Fitting a nanobody to CcgAII

How can a few protein loops satisfy a surface that mixes aromatic rings with charged side chains? Rings offer broad faces for packing, while charged groups are costly to strip of water unless they find a partner. The site considered here, on the CcgAII protein of Betaproteobacteria, has both, and lies mostly on helices.

The target sequence, possibly one domain of the protein: MNVEHEGFQESRWGDMCVSMAAEATRRCAQSYDLYVQMFSELVDLKVGGLPADIRARAIARAERWDYLSAEGRAKVQQELADGGYCSHGLDRACCPVGCGDQ

The starting nanobody: QVQLQESGGGLVQPGGSLRLSCAASGRTFGLGVMGWFRQAPGKGREFVASIGGYSRYTDYTDSVKGRFTISRDNAKNTMYLQMNNLKPEDTATYYCARLSFPPEEITEESVDHWGQGTQVTVSS

In silico complex, binder last:
Amino acid sequence: MNVEHEGFQESRWGDMCVSMAAEATRRCAQSYDLYVQMFSELVDLKVGGLPADIRARAIARAERWDYLSAEGRAKVQQELADGGYCSHGLDRACCPVGCGDQ
Amino acid sequence: QVQLQESGGGLVQPGGSLRLSCAASGRTFGLGVMGWFRQAPGKGREFVASIGGYSRYTDYTDSVKGRFTISRDNAKNTMYLQMNNLKPEDTATYYCARLSFPPEEITEESVDHWGQGTQVTVSS
Repeated sequence: MNVEHEGFQESRWGDMCVSMAAEATRRCAQSYDLYVQMFSELVDLKVGGLPADIRARAIARAERWDYLSAEGRAKVQQELADGGYCSHGLDRACCPVGCGDQ
Repeated sequence: QVQLQESGGGLVQPGGSLRLSCAASGRTFGLGVMGWFRQAPGKGREFVASIGGYSRYTDYTDSVKGRFTISRDNAKNTMYLQMNNLKPEDTATYYCARLSFPPEEITEESVDHWGQGTQVTVSS
């Protein structure tokens, strides 16, 4: 029997997104691009076992916290590299982990 | 470092329309969530609208829903606010803002870069 979970865990999922966003914010070293990567990876882990329709709804909700799919994140990383930025969204010469020695 | 410059303000009659622009210069990747705030004379700055960096999720204060539309063009590093059906209470200085991260509730304290402001006057 297919049961629609329209309101399944919407409030709980929202609370989880807030928590994951707070974790990503603490870890992103003030980099917006790193925040997006960390938050989105946390979301992907949480939704990986859900049925496809429920997973799509959870992901759509997560967009309120600027979720980006793995494919979208890969495109952003390619665009950063093409523009001379490191994976942290910084000028390579200014990156704290030395991305700009090239 | 990013610099934000608003344009498009002016004097308009009630019911009229204006389109504000916010051009970003300097680093253009990773601008993040951007938005508009406004400040009427003698009042604090209040949130008007925001738009996500990659998700394009939008949010609006209740008084402008249905009348204002926020958008952005990342290729031009420009954010827009289309303001339709303007009312005298929309009169304010409008500020472009960049937010560090998308907080659940966007406030003046969430802003890490401000533009210089553009005046919108809706006069009878």

Every structure and every effect on binding here comes from computer prediction, not experiment. Residues are numbered sequentially along each chain, without an antibody numbering scheme. All substitutions are in the binder. Each design is compared with the baseline, the best so far, and its substitutions are kept only if it becomes the new baseline.

Problem. Phe29 in CDR1 rests against target Tyr85, and Phe101 in CDR3 against target Thr25, Cys28, Gln30, Tyr32 and Tyr35. Does changing phenylalanine 29 to methionine and phenylalanine 101 to aspartate gain or lose affinity?

Solution. It loses predicted affinity, and the complex cannot be modelled reliably. A carboxylate probably suits the uncharged patch around 101 poorly, though the loss of the ring at 29 may also matter.

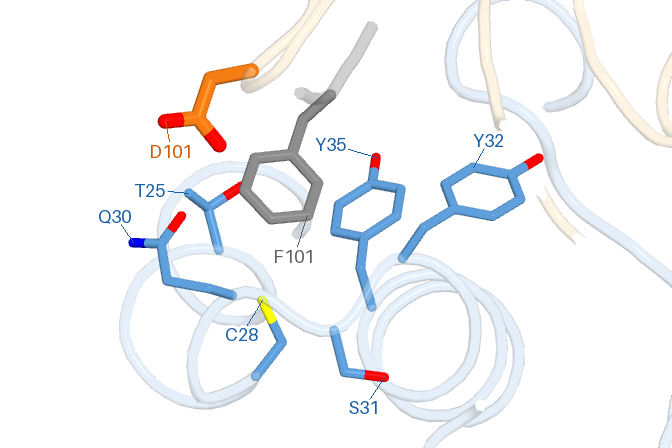
Phenylalanine 101 to aspartate, overlaid on the baseline pose near target Thr25, Tyr32 and Tyr35, with the old side chain gray, the new one orange and target residues blue. Throughout, dashed lines are the polar contacts of just the one model drawn; some don't hold up in repeat predictions, and the text doesn't count them.

Problem. In CDR1, Gly30 grazes target Tyr32 and Asp33, and Gly32 grazes that same tyrosine. How does glycine 30 to leucine with glycine 32 to isoleucine change affinity?

Solution. It probably lowers it, and no dependable binding arrangement emerges. Bulky side chains may crowd the loop or restrict its backbone, but neither substitution can be blamed alone.

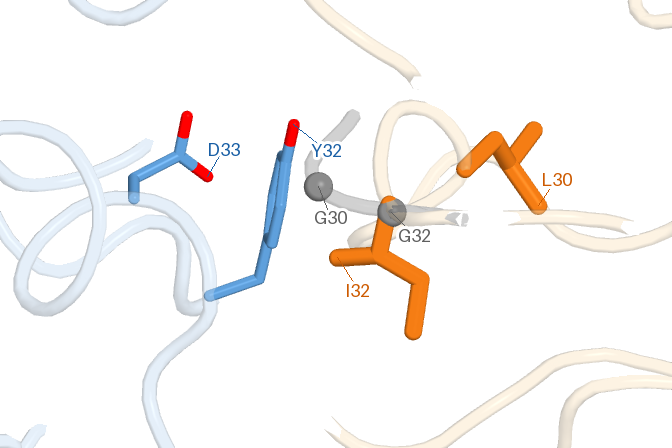
Glycine 30 to leucine and glycine 32 to isoleucine, overlaid on the baseline pose beside target Tyr32 and Asp33.

Problem. Gly53 in CDR2 hydrogen bonds through its backbone to target Asp66. Is glycine 53 to tryptophan likely to hurt the interaction?

Solution. No, it is predicted to help, and this becomes the baseline. Trp53 keeps the backbone bond and lies against target Tyr32, which binder Tyr54 relinquishes. The indole likely covers surface that glycine leaves open.

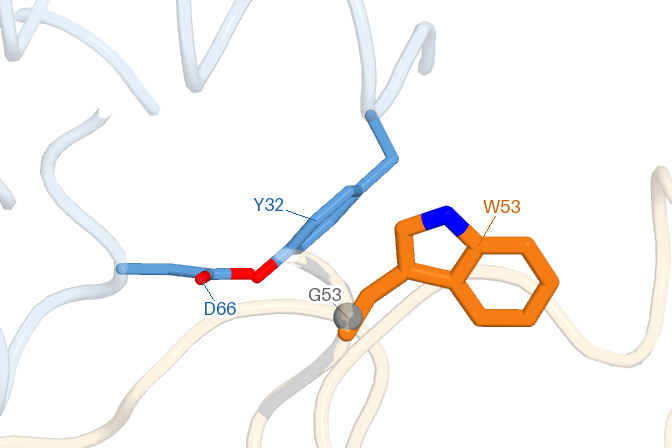
Glycine 53 to tryptophan, with target Tyr32 and Asp66.

Problem. Binder Gly32 lightly contacts target Tyr32, while Phe101 sits in its patch between target Thr25 and Tyr35. Might glycine 32 to lysine with phenylalanine 101 to tryptophan bind more poorly?

Solution. Yes, much poorer binding is expected. Lys32 reaches target Tyr32, but Trp101 retains only target Thr25, Cys28 and Gln30, losing both tyrosines. The larger ring may fit badly, or the lysine may disturb its surroundings.

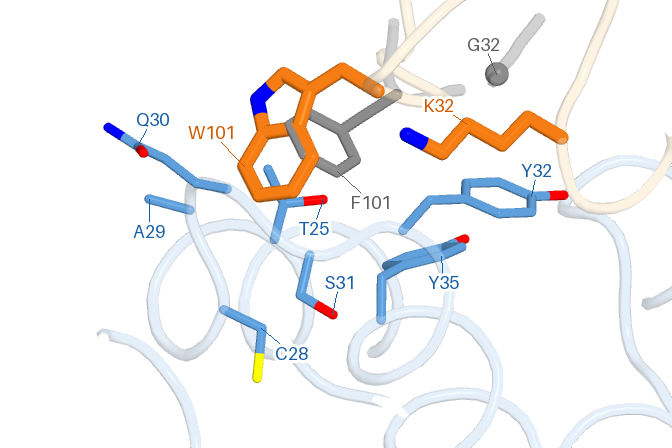
Glycine 32 to lysine and phenylalanine 101 to tryptophan, with target Thr25, Cys28, Gln30, Tyr32 and Tyr35.

Problem. Tyr57 in CDR2 lies along target Glu63 and Arg64, hydrogen bonding to the arginine. Characterise the binding outcome of tyrosine 57 to valine.

Solution. Predicted binding is severely impaired, and the nanobody's placement becomes uncertain. A short, branched side chain presumably cannot span these long target residues as a ring does.

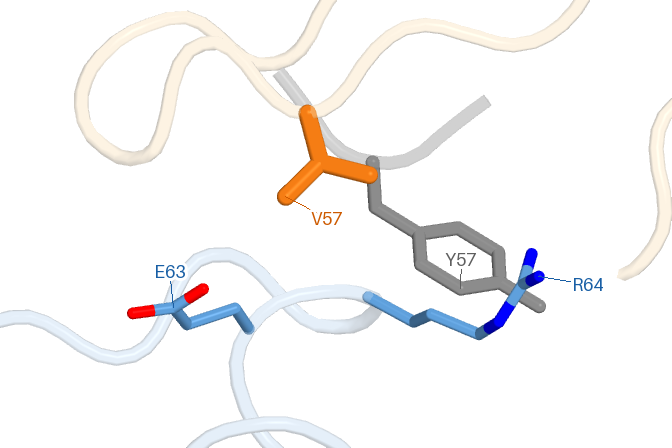
Tyrosine 57 to valine, with target Glu63 and Arg64.

Problem. Beside Phe101 and its patch, binder Pro102 nestles against target Tyr35 and Trp65. Does phenylalanine 101 to arginine with proline 102 to phenylalanine gain or lose affinity?

Solution. It loses a great deal of predicted affinity, leaving no trustworthy model of the complex. Burying a charge at 101 and replacing the compact, rigid proline are both plausible causes.

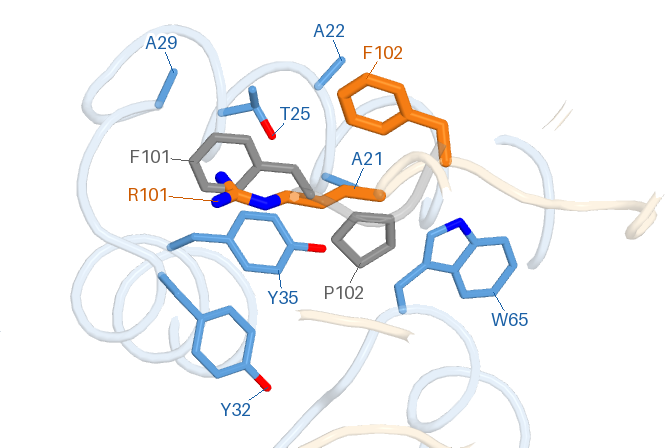
Phenylalanine 101 to arginine and proline 102 to phenylalanine, with target Thr25, Tyr32, Tyr35 and Trp65.

Problem. Binder Tyr57 still covers target Glu63 and Arg64. How does tyrosine 57 to arginine change affinity?

Solution. It probably lowers it sharply, and the docking is unreliable. Arginine could in principle pair with the glutamate, but would also face the target's own arginine. Together with the valine result, this suggests that the ring matters.

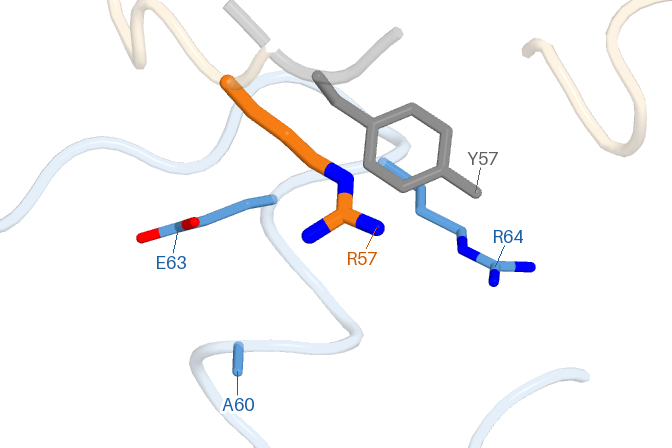
Tyrosine 57 to arginine, with target Ala60, Glu63 and Arg64.

Problem. Ser100 in CDR3 brushes target Tyr32, next to Phe101 in its patch. Would serine 100 to glycine with phenylalanine 101 to valine hurt the interaction?

Solution. No, the predicted interaction stays about the same, so the baseline stands. Gly100 still brushes the tyrosine, and Val101 gives up target Cys28 and Gln30 but holds Thr25, Tyr32 and Tyr35. A smaller nonpolar group apparently suffices, at least beside glycine, perhaps because it keeps both tyrosines.

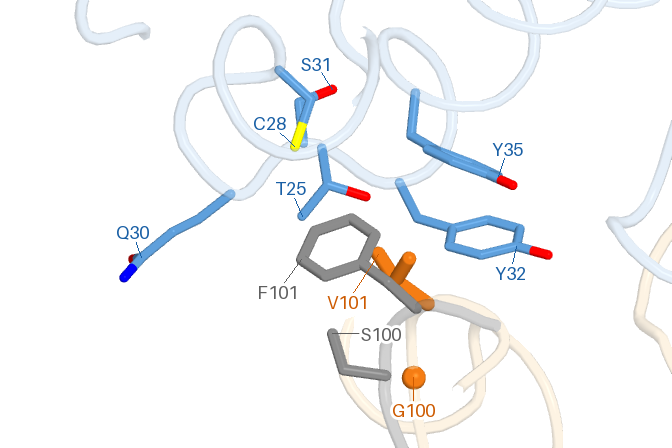
Serine 100 to glycine and phenylalanine 101 to valine, with target Thr25, Cys28, Gln30, Tyr32 and Tyr35.

Problem. Binder Gly32 makes only glancing contact with target Tyr32. Might glycine 32 to asparagine bind more poorly?

Solution. Yes, far poorer binding is expected, with no well-defined complex. This lone substitution suggests that the position needs glycine's small size or flexibility, which could also account for the losses with isoleucine and lysine.

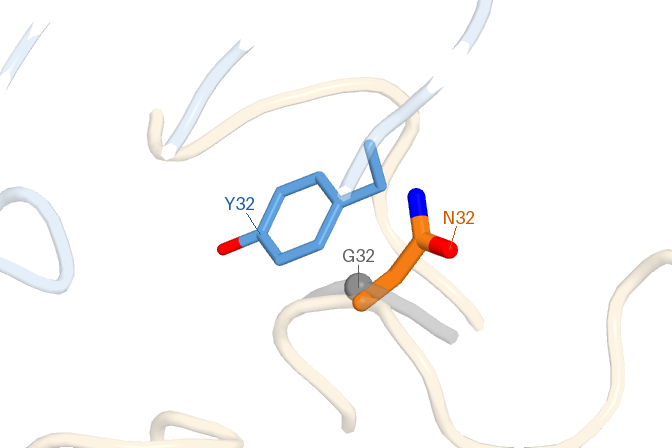
Glycine 32 to asparagine, with target Tyr32.

Problem. Gly52 in CDR2 just reaches target Asp66. Characterise the binding outcome of glycine 52 to methionine.

Solution. Predicted binding is greatly improved, and Met52 joins Trp53 in the baseline. It packs against target Arg64 and Asp66, while binder Tyr54 regains target Tyr32. Even charged residues have nonpolar carbons, and flexible methionine probably fills a gap alongside them.

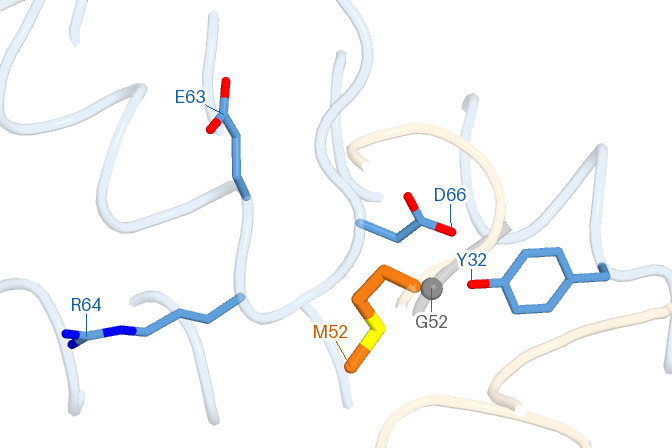
Glycine 52 to methionine, with target Tyr32, Glu63, Arg64 and Asp66.

Problem. Ser55 in CDR2 sits against target Glu63 and Asp66, hydrogen bonding to the glutamate's backbone and, through both its hydroxyl and its backbone, to the aspartate. Does serine 55 to glycine gain or lose affinity?

Solution. It loses predicted affinity. Only the backbone bond to target Asp66 survives, so the small hydroxyl side chain appears to help fasten the loop.

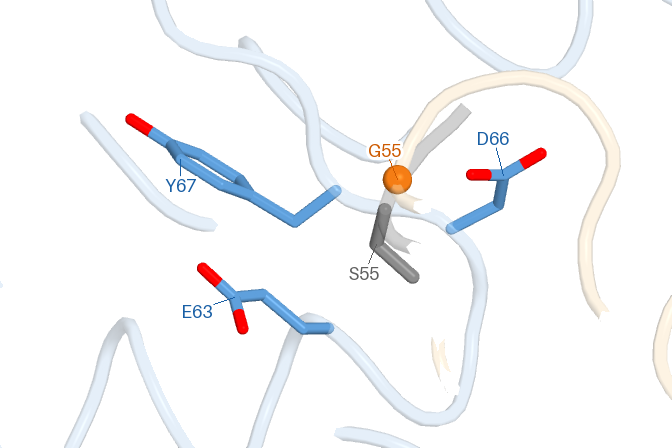
Serine 55 to glycine, with target Glu63, Asp66 and Tyr67.

Problem. Pro103 in CDR3 skims target Trp65. How does proline 103 to alanine change affinity?

Solution. It probably leaves it unchanged. Ala103 has no persistent target contact, and binder Phe101 and Glu104 let go of target Ser31 and Val18, respectively. These contacts seem peripheral.

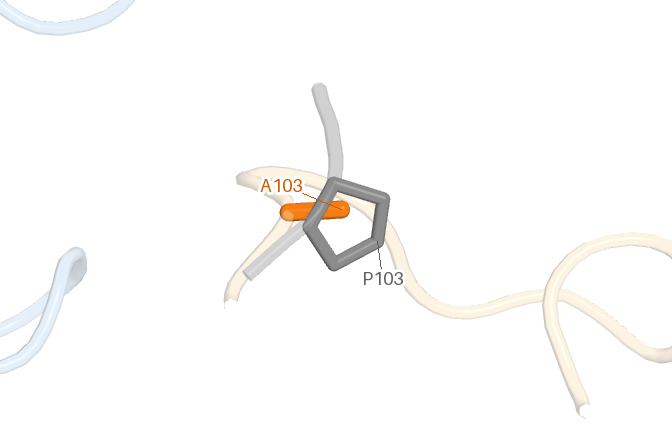
Proline 103 to alanine, with no target residue near enough to draw.

Problem. Val33 in CDR1 grazes target Tyr32, and binder Trp53 now holds the target mainly by its backbone bond to Asp66. Is valine 33 to proline with tryptophan 53 to arginine likely to hurt the interaction?

Solution. No, it should help according to the prediction, and both enter the baseline. Pro33 and Arg53 each pack against target Tyr32, and the backbone bond persists, although binder Tyr54 leaves that tyrosine and Phe101 leaves target Ser31. Proline rings and arginine side chains both suit aromatic faces, but their shares of the gain cannot be separated.

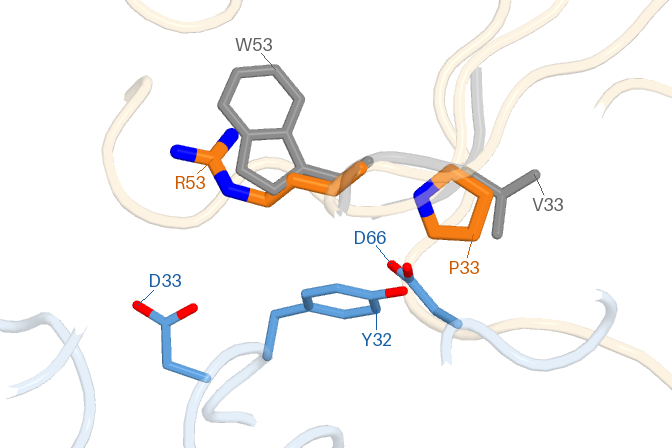
Valine 33 to proline and tryptophan 53 to arginine, with target Tyr32, Asp33 and Asp66.

Problem. Binder Pro103 remains at the edge of target Trp65. Might proline 103 to lysine bind more poorly?

Solution. No, similar binding is expected. Lys103 is just as lightly engaged, and binder Phe101 recovers target Ser31 without evident benefit. The charge can probably stay in water.

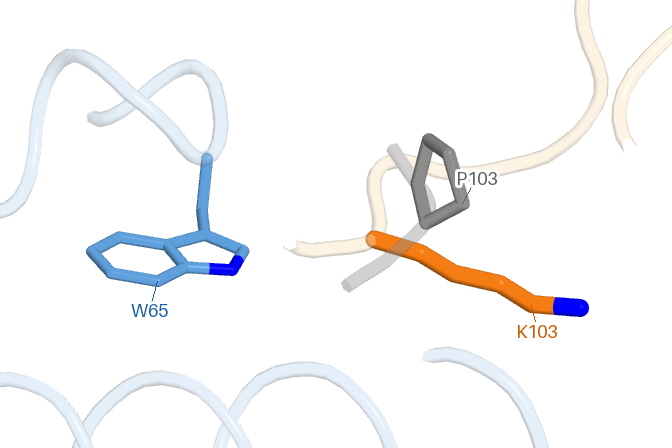
Proline 103 to lysine, with target Trp65.

Problem. Binder Met52 leans on target Arg64 and Asp66. Characterise the binding outcome of methionine 52 to asparagine.

Solution. Predicted binding is impaired. Asn52 hydrogen bonds to the backbone of target Glu63 and Arg64 and still touches Asp66, but no longer packs against the arginine. New hydrogen bonds must replace those made with water, and here they seem worth less than methionine's packing.

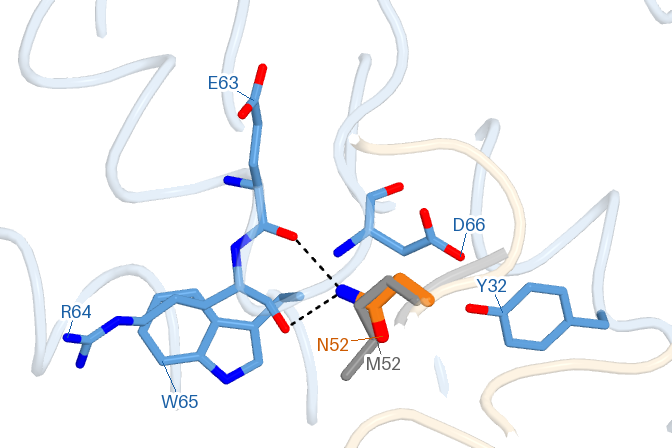
Methionine 52 to asparagine, with target Glu63, Arg64, Trp65 and Asp66.

Problem. Binder Arg53 lies against target Tyr32 and bonds through its backbone to target Asp66. Does arginine 53 to glycine gain or lose affinity?

Solution. It loses predicted affinity. The backbone bond remains, and binder Tyr54 returns to target Tyr32 without making up the difference. Since tryptophan also outperforms glycine, this position seems to reward a large side chain that can cover the tyrosine.

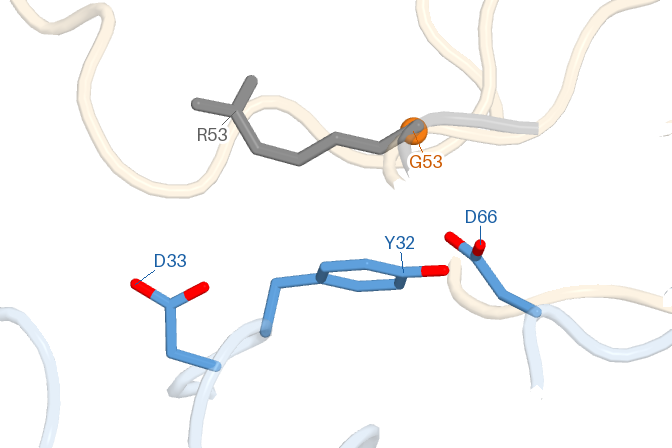
Arginine 53 to glycine, with target Tyr32, Asp33 and Asp66.

Problem. Binder Tyr57 rests across target Glu63 and Arg64. How does tyrosine 57 to phenylalanine change affinity?

Solution. It probably leaves it unchanged, and tyrosine stays. Phe57 keeps both contacts, so the hydroxyl looks dispensable. The ring, which valine and arginine lack, likely does the work.

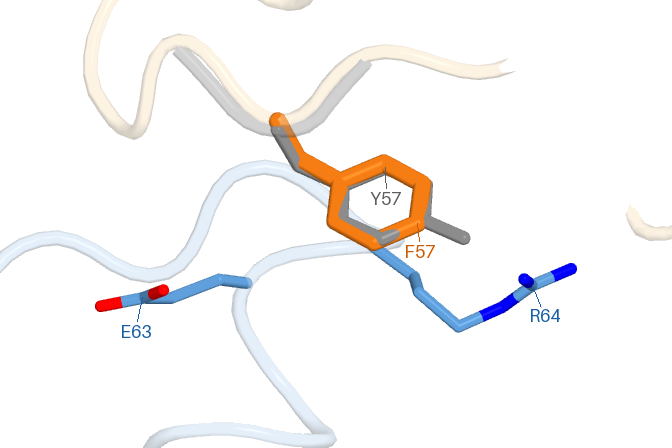
Tyrosine 57 to phenylalanine, with target Glu63 and Arg64.

Problem. Glu104 in CDR3 packs against target Val18. Would glutamate 104 to aspartate hurt the interaction?

Solution. No, the predicted interaction stays much the same. The shorter Asp104 hardly reaches the valine, and binder Met52 slips off target Arg64. The contacts do not explain why that second loss costs so little.

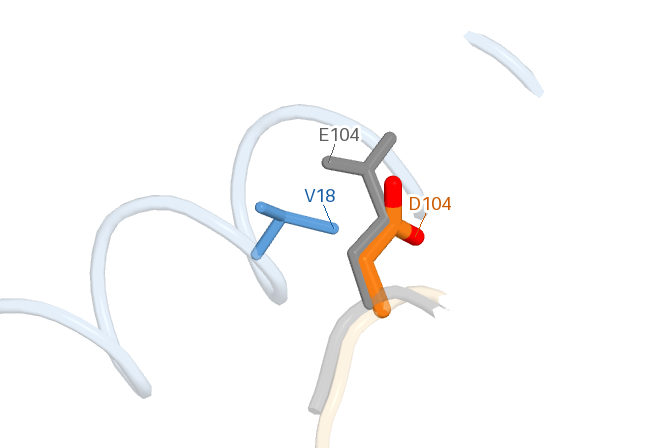
Glutamate 104 to aspartate, with target Val18.

The best design carries valine 33 to proline, glycine 52 to methionine and glycine 53 to arginine. Its interface is modelled with confidence, and it is predicted to bind far better than the starting nanobody.

Its sequence: QVQLQESGGGLVQPGGSLRLSCAASGRTFGLGPMGWFRQAPGKGREFVASIMRYSRYTDYTDSVKGRFTISRDNAKNTMYLQMNNLKPEDTATYYCARLSFPPEEITEESVDHWGQGTQVTVSS

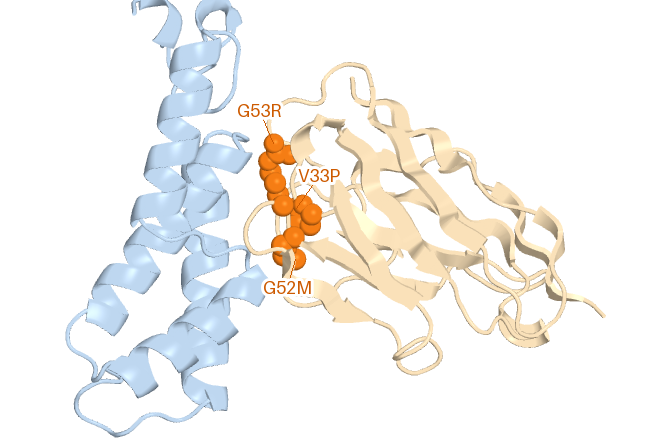
The whole final complex, with the target pale blue, the binder pale orange and side chains that differ from the start as orange spheres.

What does this target want? The predictions favor a CDR2 held to target Asp66 by backbone hydrogen bonds from positions 53 to 55, with a serine hydroxyl at 55. They favor methionine over glycine or asparagine at 52, and an aromatic ring at 57 across target Glu63 and Arg64. Target Tyr32 is best covered by a large side chain at 53, with Arg53 and Pro33 the best pairing tried.

In CDR3, the predictions favor an uncharged, nonpolar residue at 101 that reaches target Tyr32 and Tyr35, with Pro102 retained against target Trp65. Binder Tyr54, which hydrogen bonds to target Asp33 and touches Val36, Leu68 and Val76, and binder Phe29, against target Leu80, Tyr85 and Gly89, complete the interface, though neither is varied alone. Positions 103 and 104 tolerate the changes tried. The predictions argue against replacing binder Gly32, removing the ring at 57 or putting glycine at 52, 53 or 55, and, less certainly because those designs carry paired substitutions, against a charge or tryptophan at 101.